The target was an Asp23/Gls24 family envelope stress response protein from Lactobacillales.

Target sequence: MADKIEAYKHNQVQATGAIEIAPQVIENIAAATALQSKGVRAIKRANKTIQDVFQRDAGVILYQNDRNEMVLDMSVELYFGTAVIAVAQNIQSQVIDQVKYMTDITIDVVNVHVTNLYMEKASK

Starting antibody Fv, with its heavy (H:) and light (L:) chains each numbered sequentially: VH: EVQLVQSGAEVKKPGASVKVSCKASGYTFILNSMHWVRQAPGQGLEWIGGIGGYSGKAIYRRKFQGRVTMTADTSTSTVYMELSSLRSEDTAVYYCARLLLHRLDYWGQGTLVTVSS VL: DVQVTQSPSSLSASVGDRVTITCRSSQSALEYNGKSALSWYLHKPGKAPQLLIYEASTRASGVPDRFSGSGSGTDFTLTISSLQPEDFATYYCMQIGIETFTFGQGTKVEIK

Backbone model:
Amino acid sequence: MADKIEAYKHNQVQATGAIEIAPQVIENIAAATALQSKGVRAIKRANKTIQDVFQRDAGVILYQNDRNEMVLDMSVELYFGTAVIAVAQNIQSQVIDQVKYMTDITIDVVNVHVTNLYMEKASK
Amino acid sequence: EVQLVQSGAEVKKPGASVKVSCKASGYTFILNSMHWVRQAPGQGLEWIGGIGGYSGKAIYRRKFQGRVTMTADTSTSTVYMELSSLRSEDTAVYYCARLLLHRLDYWGQGTLVTVSS
Amino acid sequence: DVQVTQSPSSLSASVGDRVTITCRSSQSALEYNGKSALSWYLHKPGKAPQLLIYEASTRASGVPDRFSGSGSGTDFTLTISSLQPEDFATYYCMQIGIETFTFGQGTKVEIK
């Protein structure tokens, strides 16, 4: 699974050239997918560290864990009153499906961190 | 399985440069930064700097600014560290180590660089 | 710059002893998802350093239960509950900051 990203960079030989997919593209797909899910208000950035030299501004981090699994680590803010577990599980399945559809890359794990619940004010 | 394999030991004279390689395998190279840490004889571990596998952007400890250059070659999954204007106090074992979410989880075997007249 | 000081610098202990090493920083450790960016490493001569603990208290894969970490802010502790023969080594904490990684000066654990 991880080899597909590197394989597209190194091993793809075509008359028109190589196809390479940046990790940021995968992170952006995940963020956009989550933001379209019902109940999701925002995707939040992690705190700054030296790791931010390699920065991705989507509130999503793609990495491989120690079992060589592809992991998306997502931080989301939901609206108050949302079915938190159900929405988080829907985000997981929709992100895996959308990344696979758009890039043919398999994501093994999607971690959803619900960082806040937003209280929507009554208004006109 | 993640492996970091470094180039062999080097003996250099003061004023010369040394270039150490670190070849990564077993993970998607561009997803992580690679860091260099050294240990001089009788001393502790000292961070030198790091480089992003995708961006190729490097950050160096201030002490080494101007003398160190790190590069990454994504086609071979290899990181290089070049240290110039060598001094006897640069004699050390140099390690590469992978950063995963605020930890150096895999380390190369180390490369001894000896600087002597 | 961040200063990181380990205590003690060295100690002598017997197999079976409980060993405690402290790591104190001049600045609070940065946090990610409520976890401190502080890690512990074991280093033996002729070998590469080995990750023991990350996020102050999480054991790395394959690290025995006798190793535990605790602390927050500026003060962190590594505890070895029952020292084994293979644990005689030098231990380092490392703090990840905004612009640097900073290792403590190390704590050498020697056989008594």
């Amino acid at each position: 699974m991880a080899d597909k990203i590197e394989a597209y960079k190194h091993n793809q030989v075509q008359a028109t050239g190589a196809i390479e997919i940046a990790p940021q593209v995968i992170e952006n797909i995940a963020a956009a997918t989550a933001l379209q899910s019902k109940g999701v208000r925002a995707i939040k950035r992690a705190n700054k560290t030296i790791q931010d030299v390699f920065q991705r501004d989507a509130g999503v981090i793609l990495y491989q864990n120690d079992r060589n699994e592809m992991v998306l680590d997502m931080s989301v803010e939901l609206y108050f009153g949302t079915a938190v577990i159900a929405v988080a599980q829907n985000i997981q399945s929709q992100v895996i499906d959308q990344v696979k559809y758009m890039t043919d890359i398999t994501i093994d794990v999607v971690n959803v961190h619900v960082t806040n619940l937003y209280m929507e004010k009554a208004s006109k | 399985e993640v492996q970091l394999v470094q180039s062999g030991a080097e003996v250099k004279k003061p004023g010369a440069s040394v270039k150490v390689s670190c070849k990564a395998s077993g993970y998607t190279f561009i997803l992580n930064s690679m860091h260099w840490v050294r240990q001089a004889p009788g001393q502790g571990l000292e961070w030198i700097g790091g480089i992003g596998g995708y961006s190729g952007k490097a950050i160096y400890r201030r002490k080494f600014q101007g003398r160190v250059t790190m590069t990454a070659d994504t086609s071979t999954s290899t990181v290089y560290m070049e240290l110039s204007s060598l001094r006897s106090e640069d004699t050390a074992v140099y390690y590469c180590a992978r950063l995963l979410l605020h930890r150096l989880d895999y380390w190369g075997q180390g490369t001894l660089v000896t600087v002597s007249s | 710059d961040v200063q990181v000081t380990q205590s003690p610098s060295s100690l002598s202990a017997s197999v079976g002893d409980r060993v405690t090493i402290t790591c104190r920083s001049s600045q609070s450790a940065l946090e990610y998802n409520g976890k401190s960016a502080l890690s512990w490493y074991l280093h033996k001569p002729g070998k590469a350093p080995q990750l023991l603990i990350y996020e102050a208290s999480t054991r790395a894969s394959g690290v025995p239960d006798r190793f535990s970490g605790s602390g927050s802010g500026t003060d962190f502790t590594l505890t070895i509950s029952s020292l084994q023969p293979e644990d005689f080594a030098t231990y380092y904490c490392m703090q990840i900051g905004i612009e640097t990684f900073t290792f403590g000066q190390g704590t050498k654990v020697e056989i008594k």

All structures and outcomes here were predicted by computer, and none was checked by experiment.

## Round 1: H:Y54L

H:Y54L, in CDR-H2, came out behind the starting design in the prediction. The tyrosine had rested against target A22 and P23, and with leucine the complex could not be placed reliably. Aromatic rings often stack well on proline, and leucine probably offered nothing to replace that fit. The starting design remained the template, the best design so far and the basis for the next mutation.

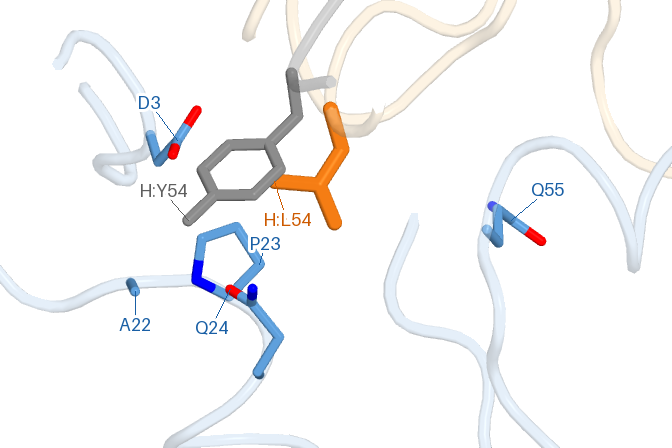
H:Y54L near target A22 and P23, with the old side chain in gray, the new one in orange and target residues in blue. Here and below, any dashes link polar atoms that lie close in one sampled model; the discussion ignores those that don't recur across predictions.

## Round 2: L:I98A

L:I98A, in CDR-L3, left predicted binding about the same and was not kept. Isoleucine and alanine both only grazed target T49 and I50, so the larger side chain seemed to contribute little.

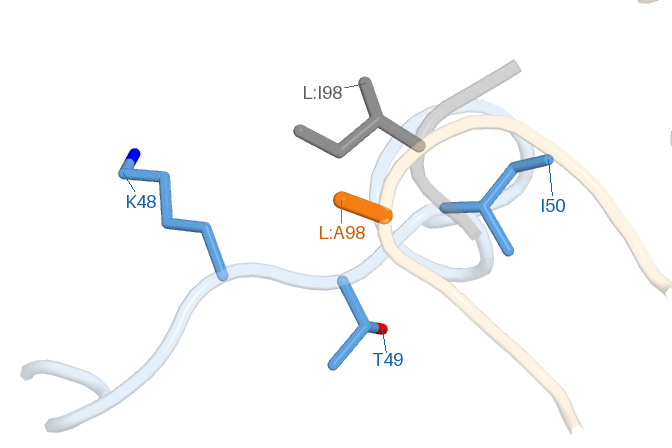
L:I98A beside target K48, T49 and I50.

## Round 3: H:I59M

The CDR-H2 mutation H:I59M came out level with the template in the prediction. Isoleucine had touched target V53, while methionine also reached I50 and F54. Elsewhere, L:N33 gained a hydrogen bond to target S75. The added contacts brought no evident benefit, and the template stayed.

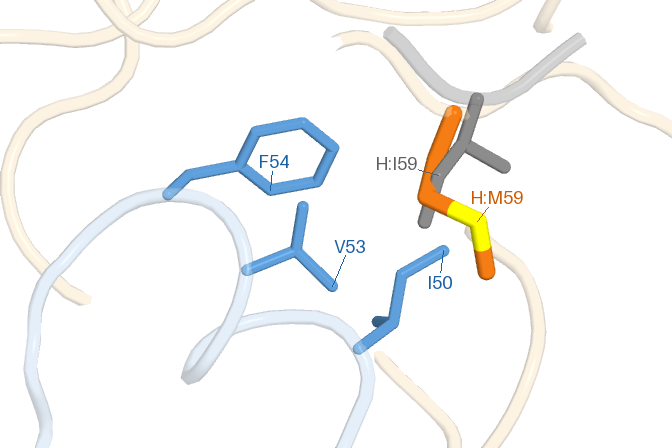
H:I59M with target I50, V53 and F54.

## Round 4: H:I30T

With H:I30T in CDR-H1, the design was expected to be a stronger binder and became the template. Isoleucine had leaned on target P23, whereas threonine only brushed P23 and E6. Reduced contact did not explain the gain, although a small polar residue may have suited a partly exposed spot.

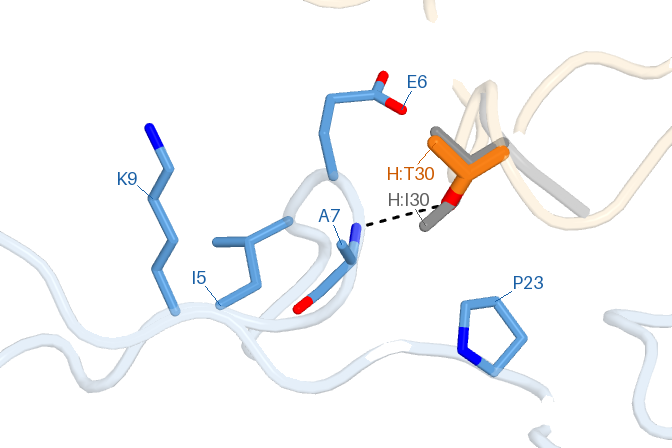
H:I30T near target E6 and P23.

## Round 5: H:S33R

H:S33R, also in CDR-H1, fell far behind in the prediction and was dropped. Serine had sat against target F54, and the arginine variant had no dependable binding arrangement. The space beside that ring was probably too tight for a long side chain.

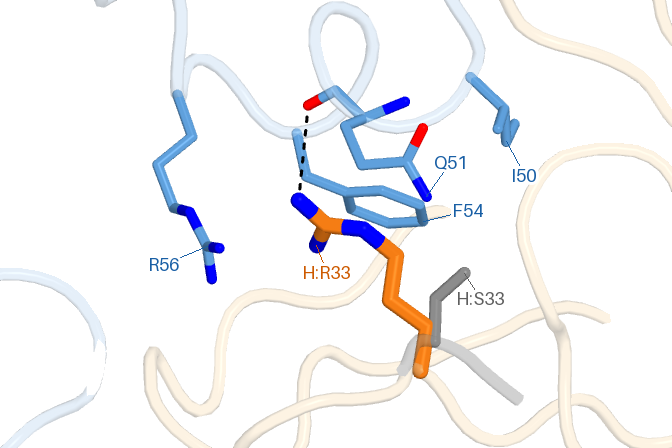
H:S33R among target I50, Q51, F54 and R56.

## Round 6: H:I51F

The CDR-H2 variant H:I51F was expected to be a weaker binder and was set aside. Isoleucine had made only glancing contact with target F54, yet phenylalanine left the placement of the antibody uncertain. A rigid ring may have disturbed the loop's own packing.

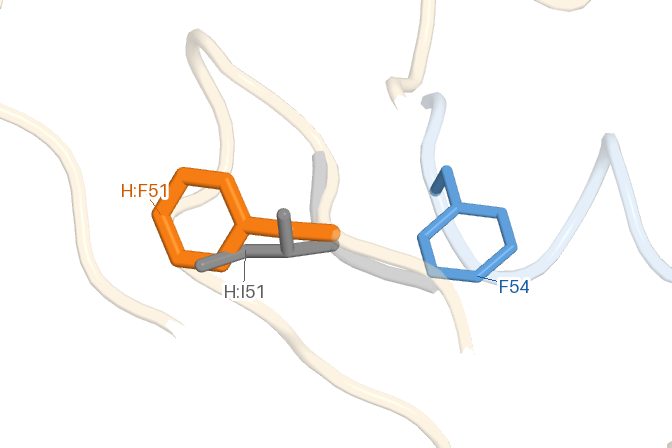
H:I51F beside target F54.

## Round 7: H:L31M

H:L31M, in CDR-H1, came out far behind in the prediction and was discarded. Leucine had nestled among target P23, L62, Y63, Q64 and M70, with a backbone hydrogen bond to Q55. Methionine gave no trustworthy complex. Since both residues are hydrophobic, the pocket appeared to select for leucine's branched shape.

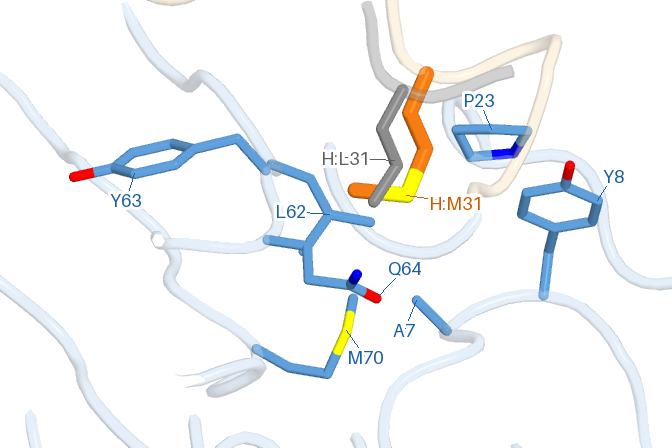
H:L31M surrounded by target P23, L62, Y63, Q64 and M70.

## Round 8: H:Y54I

H:Y54I was expected to make a much weaker binder, so the template stood. The tyrosine that had covered target A22 and P23 was gone, and no clear binding mode emerged. As with leucine in round 1, hydrophobicity alone seemed unable to replace the ring.

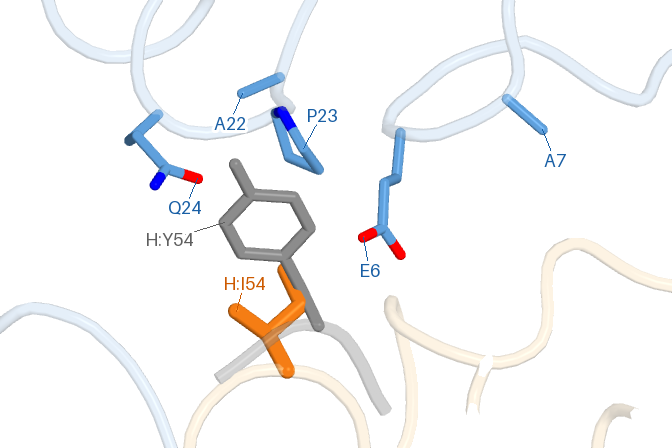
H:Y54I near target A22, P23 and Q24.

## Round 9: H:L31Y

H:L31Y finished far behind the template in the prediction and was not retained. Leucine's fit between target P23, M70 and the L62 to Q64 strand gave way to an uncertain complex. Tyrosine was probably too bulky, which, together with the methionine result, suggested a pocket with strict demands on shape.

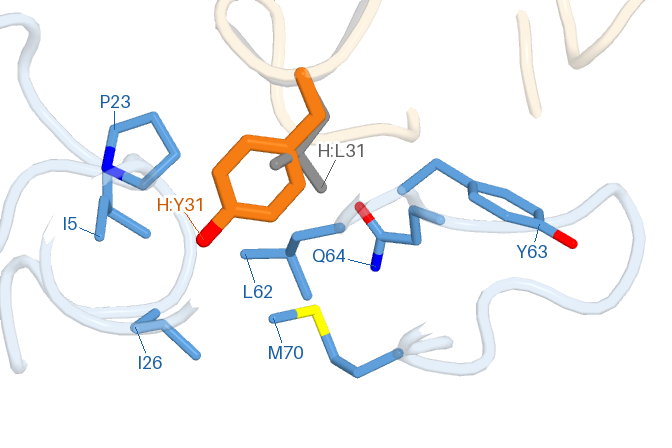
H:L31Y among target P23, L62, Y63, Q64 and M70.

## Round 10: H:I51M and L:N33H

Pairing H:I51M in CDR-H2 with L:N33H in CDR-L1 made no real difference to predicted binding, and neither was kept. Methionine skimmed target F54 as isoleucine had, and histidine preserved asparagine's hydrogen bond and packing with target H113. Flexible methionine may have fitted at H:51 where phenylalanine had not, though it was not tried alone.

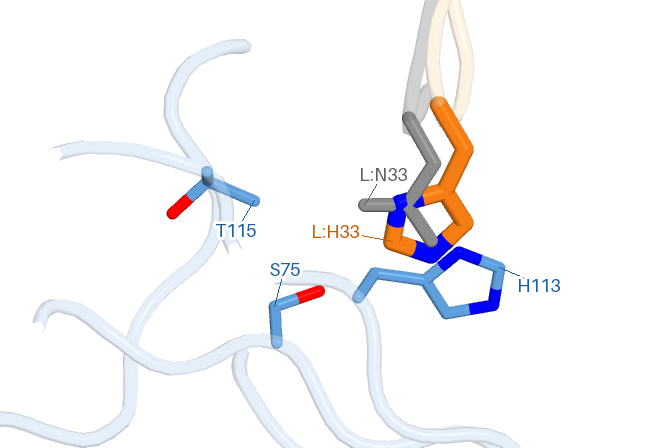
L:N33H with target S75, H113 and T115.

## Round 11: L:E31R and L:Y32P

The CDR-L1 mutations L:E31R and L:Y32P together came out behind in the prediction and were dropped. L:E31 had made a backbone hydrogen bond to target N47, whereas arginine lay against T49. Proline traded the tyrosine's contacts with target R45 and I61 for A46, N47 and K48.

The antibody also shifted on the target. H:H102 gained a hydrogen bond to target Q51, but H:L101 lost its backbone bond to that residue, L:N33 lost its bond to target H113, and H:L31 left target Q64. Proline may have reshaped the loop, but the two mutations' effects could not be separated.

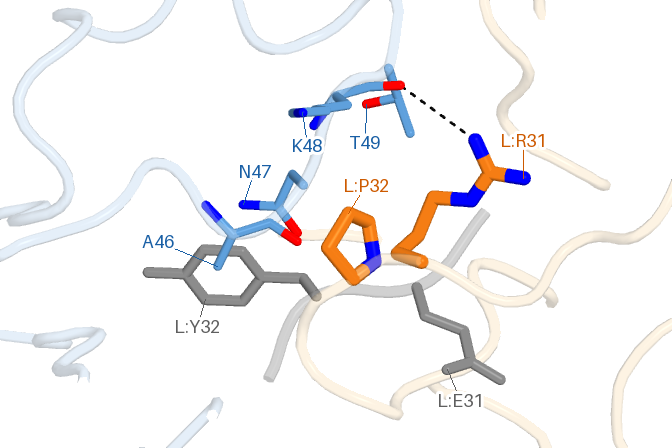
L:E31R and L:Y32P near target A46, N47, K48 and T49, with the old binder laid onto the new pose.

## Round 12: H:T28I and H:N32F

With H:T28I and H:N32F in CDR-H1, the design was expected to be a much stronger binder and became the template. H:I28 gave up threonine's side-chain hydrogen bond to target Q64 but kept the backbone one, and packed against target I5, Y8, Q64 and M70. H:N32 had lacked a stable partner, whereas phenylalanine lay against target Q64. H:L31 also gained contact with target Y8. Burying more surface around Q64 probably outweighed the lost hydrogen bond, with the credit belonging to the pair.

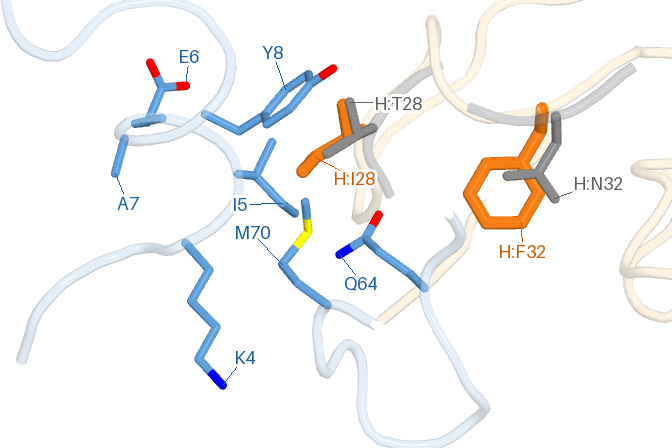
H:T28I and H:N32F with target I5, Y8, Q64 and M70.

## Round 13: H:S33L, H:R103T and L:I98H

The combination of H:S33L, H:R103T and L:I98H came out far behind in the prediction and was discarded. H:L33 reached target I50 and Q51 as well as F54, while L:H98 stayed marginal, like the isoleucine before it. In CDR-H3, threonine lost arginine's salt bridge to target D66 and found no replacement. H:K57 lost contact with target V53, and H:D105 no longer sat near the like charge of target D66. Crowding at H:33 and the missing salt bridge were both plausible causes.

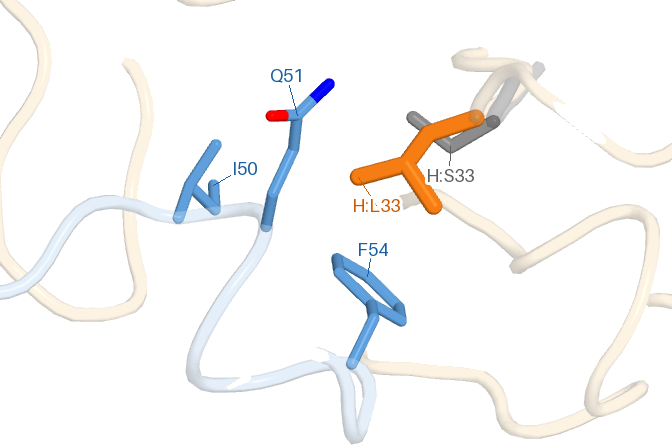
H:S33L beside target I50, Q51 and F54.

## Round 14: H:G52S and H:Y54D

H:G52S and H:Y54D, both in CDR-H2, roughly tied with the template in the prediction and were not adopted. Serine pressed on target F54, which glycine had hardly reached. Aspartate exchanged tyrosine's packing on target A22 and P23 for a salt bridge with R56. H:T30 gained a backbone hydrogen bond to that arginine, while H:L31 lost target Y8. The new interactions may have offset the missing ring, as leucine and isoleucine had failed to do.

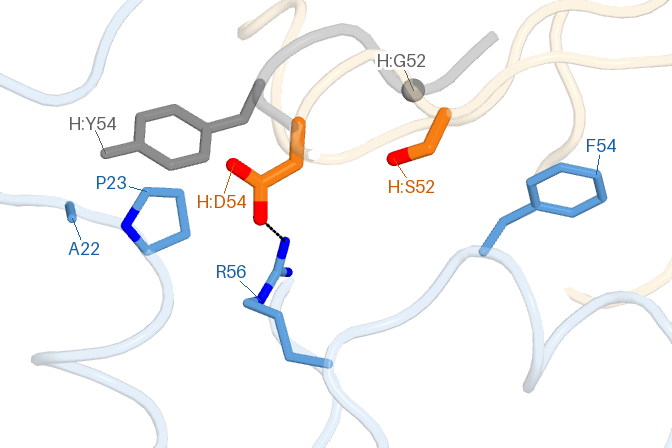
H:G52S and H:Y54D with target A22, P23, F54 and R56.

## Round 15: L:N33Y

L:N33Y came out ahead in the prediction and was carried forward. Tyrosine still packed against target H113, but its hydrogen bond went to S75 instead. A ring tipped with a hydroxyl probably suited these neighbouring strand residues by covering one while reaching the other. The gain came despite lost contacts between H:L31 and target Y8 and between L:Y32 and target R45.

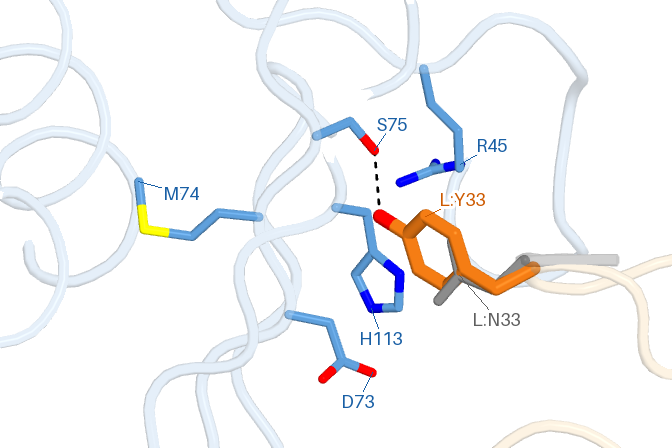
L:N33Y near target R45, D73, S75 and H113.

## Round 16: L:I98E

The L:I98E variant was expected to bind about as well as the template, which stayed in place. Isoleucine had no lasting contact here, while glutamate lay against target K48 without forming a salt bridge. Bringing opposite charges close was apparently not enough at this peripheral site.

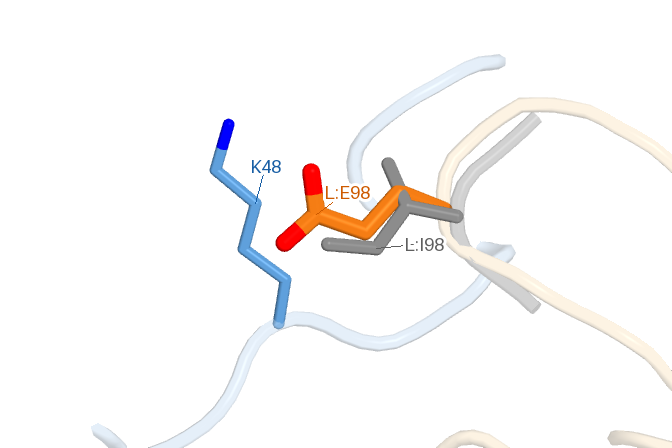
L:I98E beside target K48.

## Round 17: H:S55N, L:Y32D and L:F101L

Together, H:S55N, L:Y32D and L:F101L were expected to give a stronger binder, and all were kept. L:Y32 had touched target T49 and I61 and hydrogen-bonded to D73. Aspartate retained T49 and formed a salt bridge with target R45. In CDR-H2, H:N55 lost serine's hydrogen bond to the backbone of target F54, while in CDR-L3, L:L101 maintained the contact with target I50.

Elsewhere, L:Y33 gained a hydrogen bond to target R45, and H:L101 settled against target Q51 and I61. The polar network around R45 was a plausible source of the gain, but no mutation was tested separately.

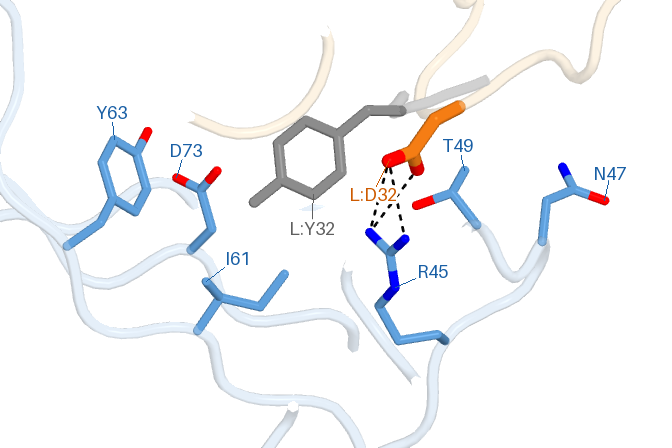
L:Y32D among target R45, T49, I61 and D73.

## The final design and what the target favored

The round 17 design was the best overall and came out far ahead of the start in the prediction. It carried H:T28I, H:I30T, H:N32F, H:S55N, L:Y32D, L:N33Y and L:F101L, and its interface was modelled with confidence.

Final sequence: VH: EVQLVQSGAEVKKPGASVKVSCKASGYIFTLFSMHWVRQAPGQGLEWIGGIGGYNGKAIYRRKFQGRVTMTADTSTSTVYMELSSLRSEDTAVYYCARLLLHRLDYWGQGTLVTVSS VL: DVQVTQSPSSLSASVGDRVTITCRSSQSALEDYGKSALSWYLHKPGKAPQLLIYEASTRASGVPDRFSGSGSGTDFTLTISSLQPEDFATYYCMQIGIETLTFGQGTKVEIK

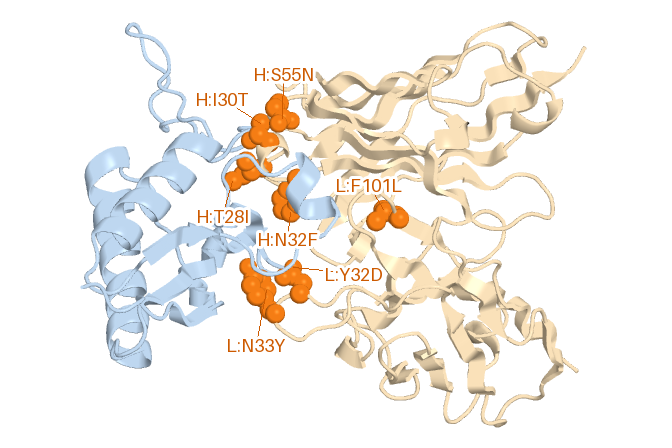
The whole final complex, with the target in pale blue, the binder in pale orange and side chains that differ from the start as orange spheres.

The predictions favored a closely fitted, largely hydrophobic CDR-H1 against target P23, L62 to Q64 and M70. That meant leucine at H:31, the pair H:I28 and H:F32, and threonine over isoleucine at H:30. Target F54 was best met by a small residue at H:33, while H:W47, H:I59, L:I96 and L:L101 supplied nonpolar cover for the helix bearing I50, V53 and F54. Tyrosine suited H:54, although aspartate paired with H:S52 did about as well.

At the polar parts of the site, the favored design set L:D32 and L:Y33 against target R45, S75 and H113, and kept H:R103 opposite target D66. Extra contacts at H:59 and L:98 offered little. The predictions argued against large residues at H:33, methionine or tyrosine at H:31, phenylalanine at H:51, branched aliphatic residues at H:54, and the combination of L:R31 with L:P32.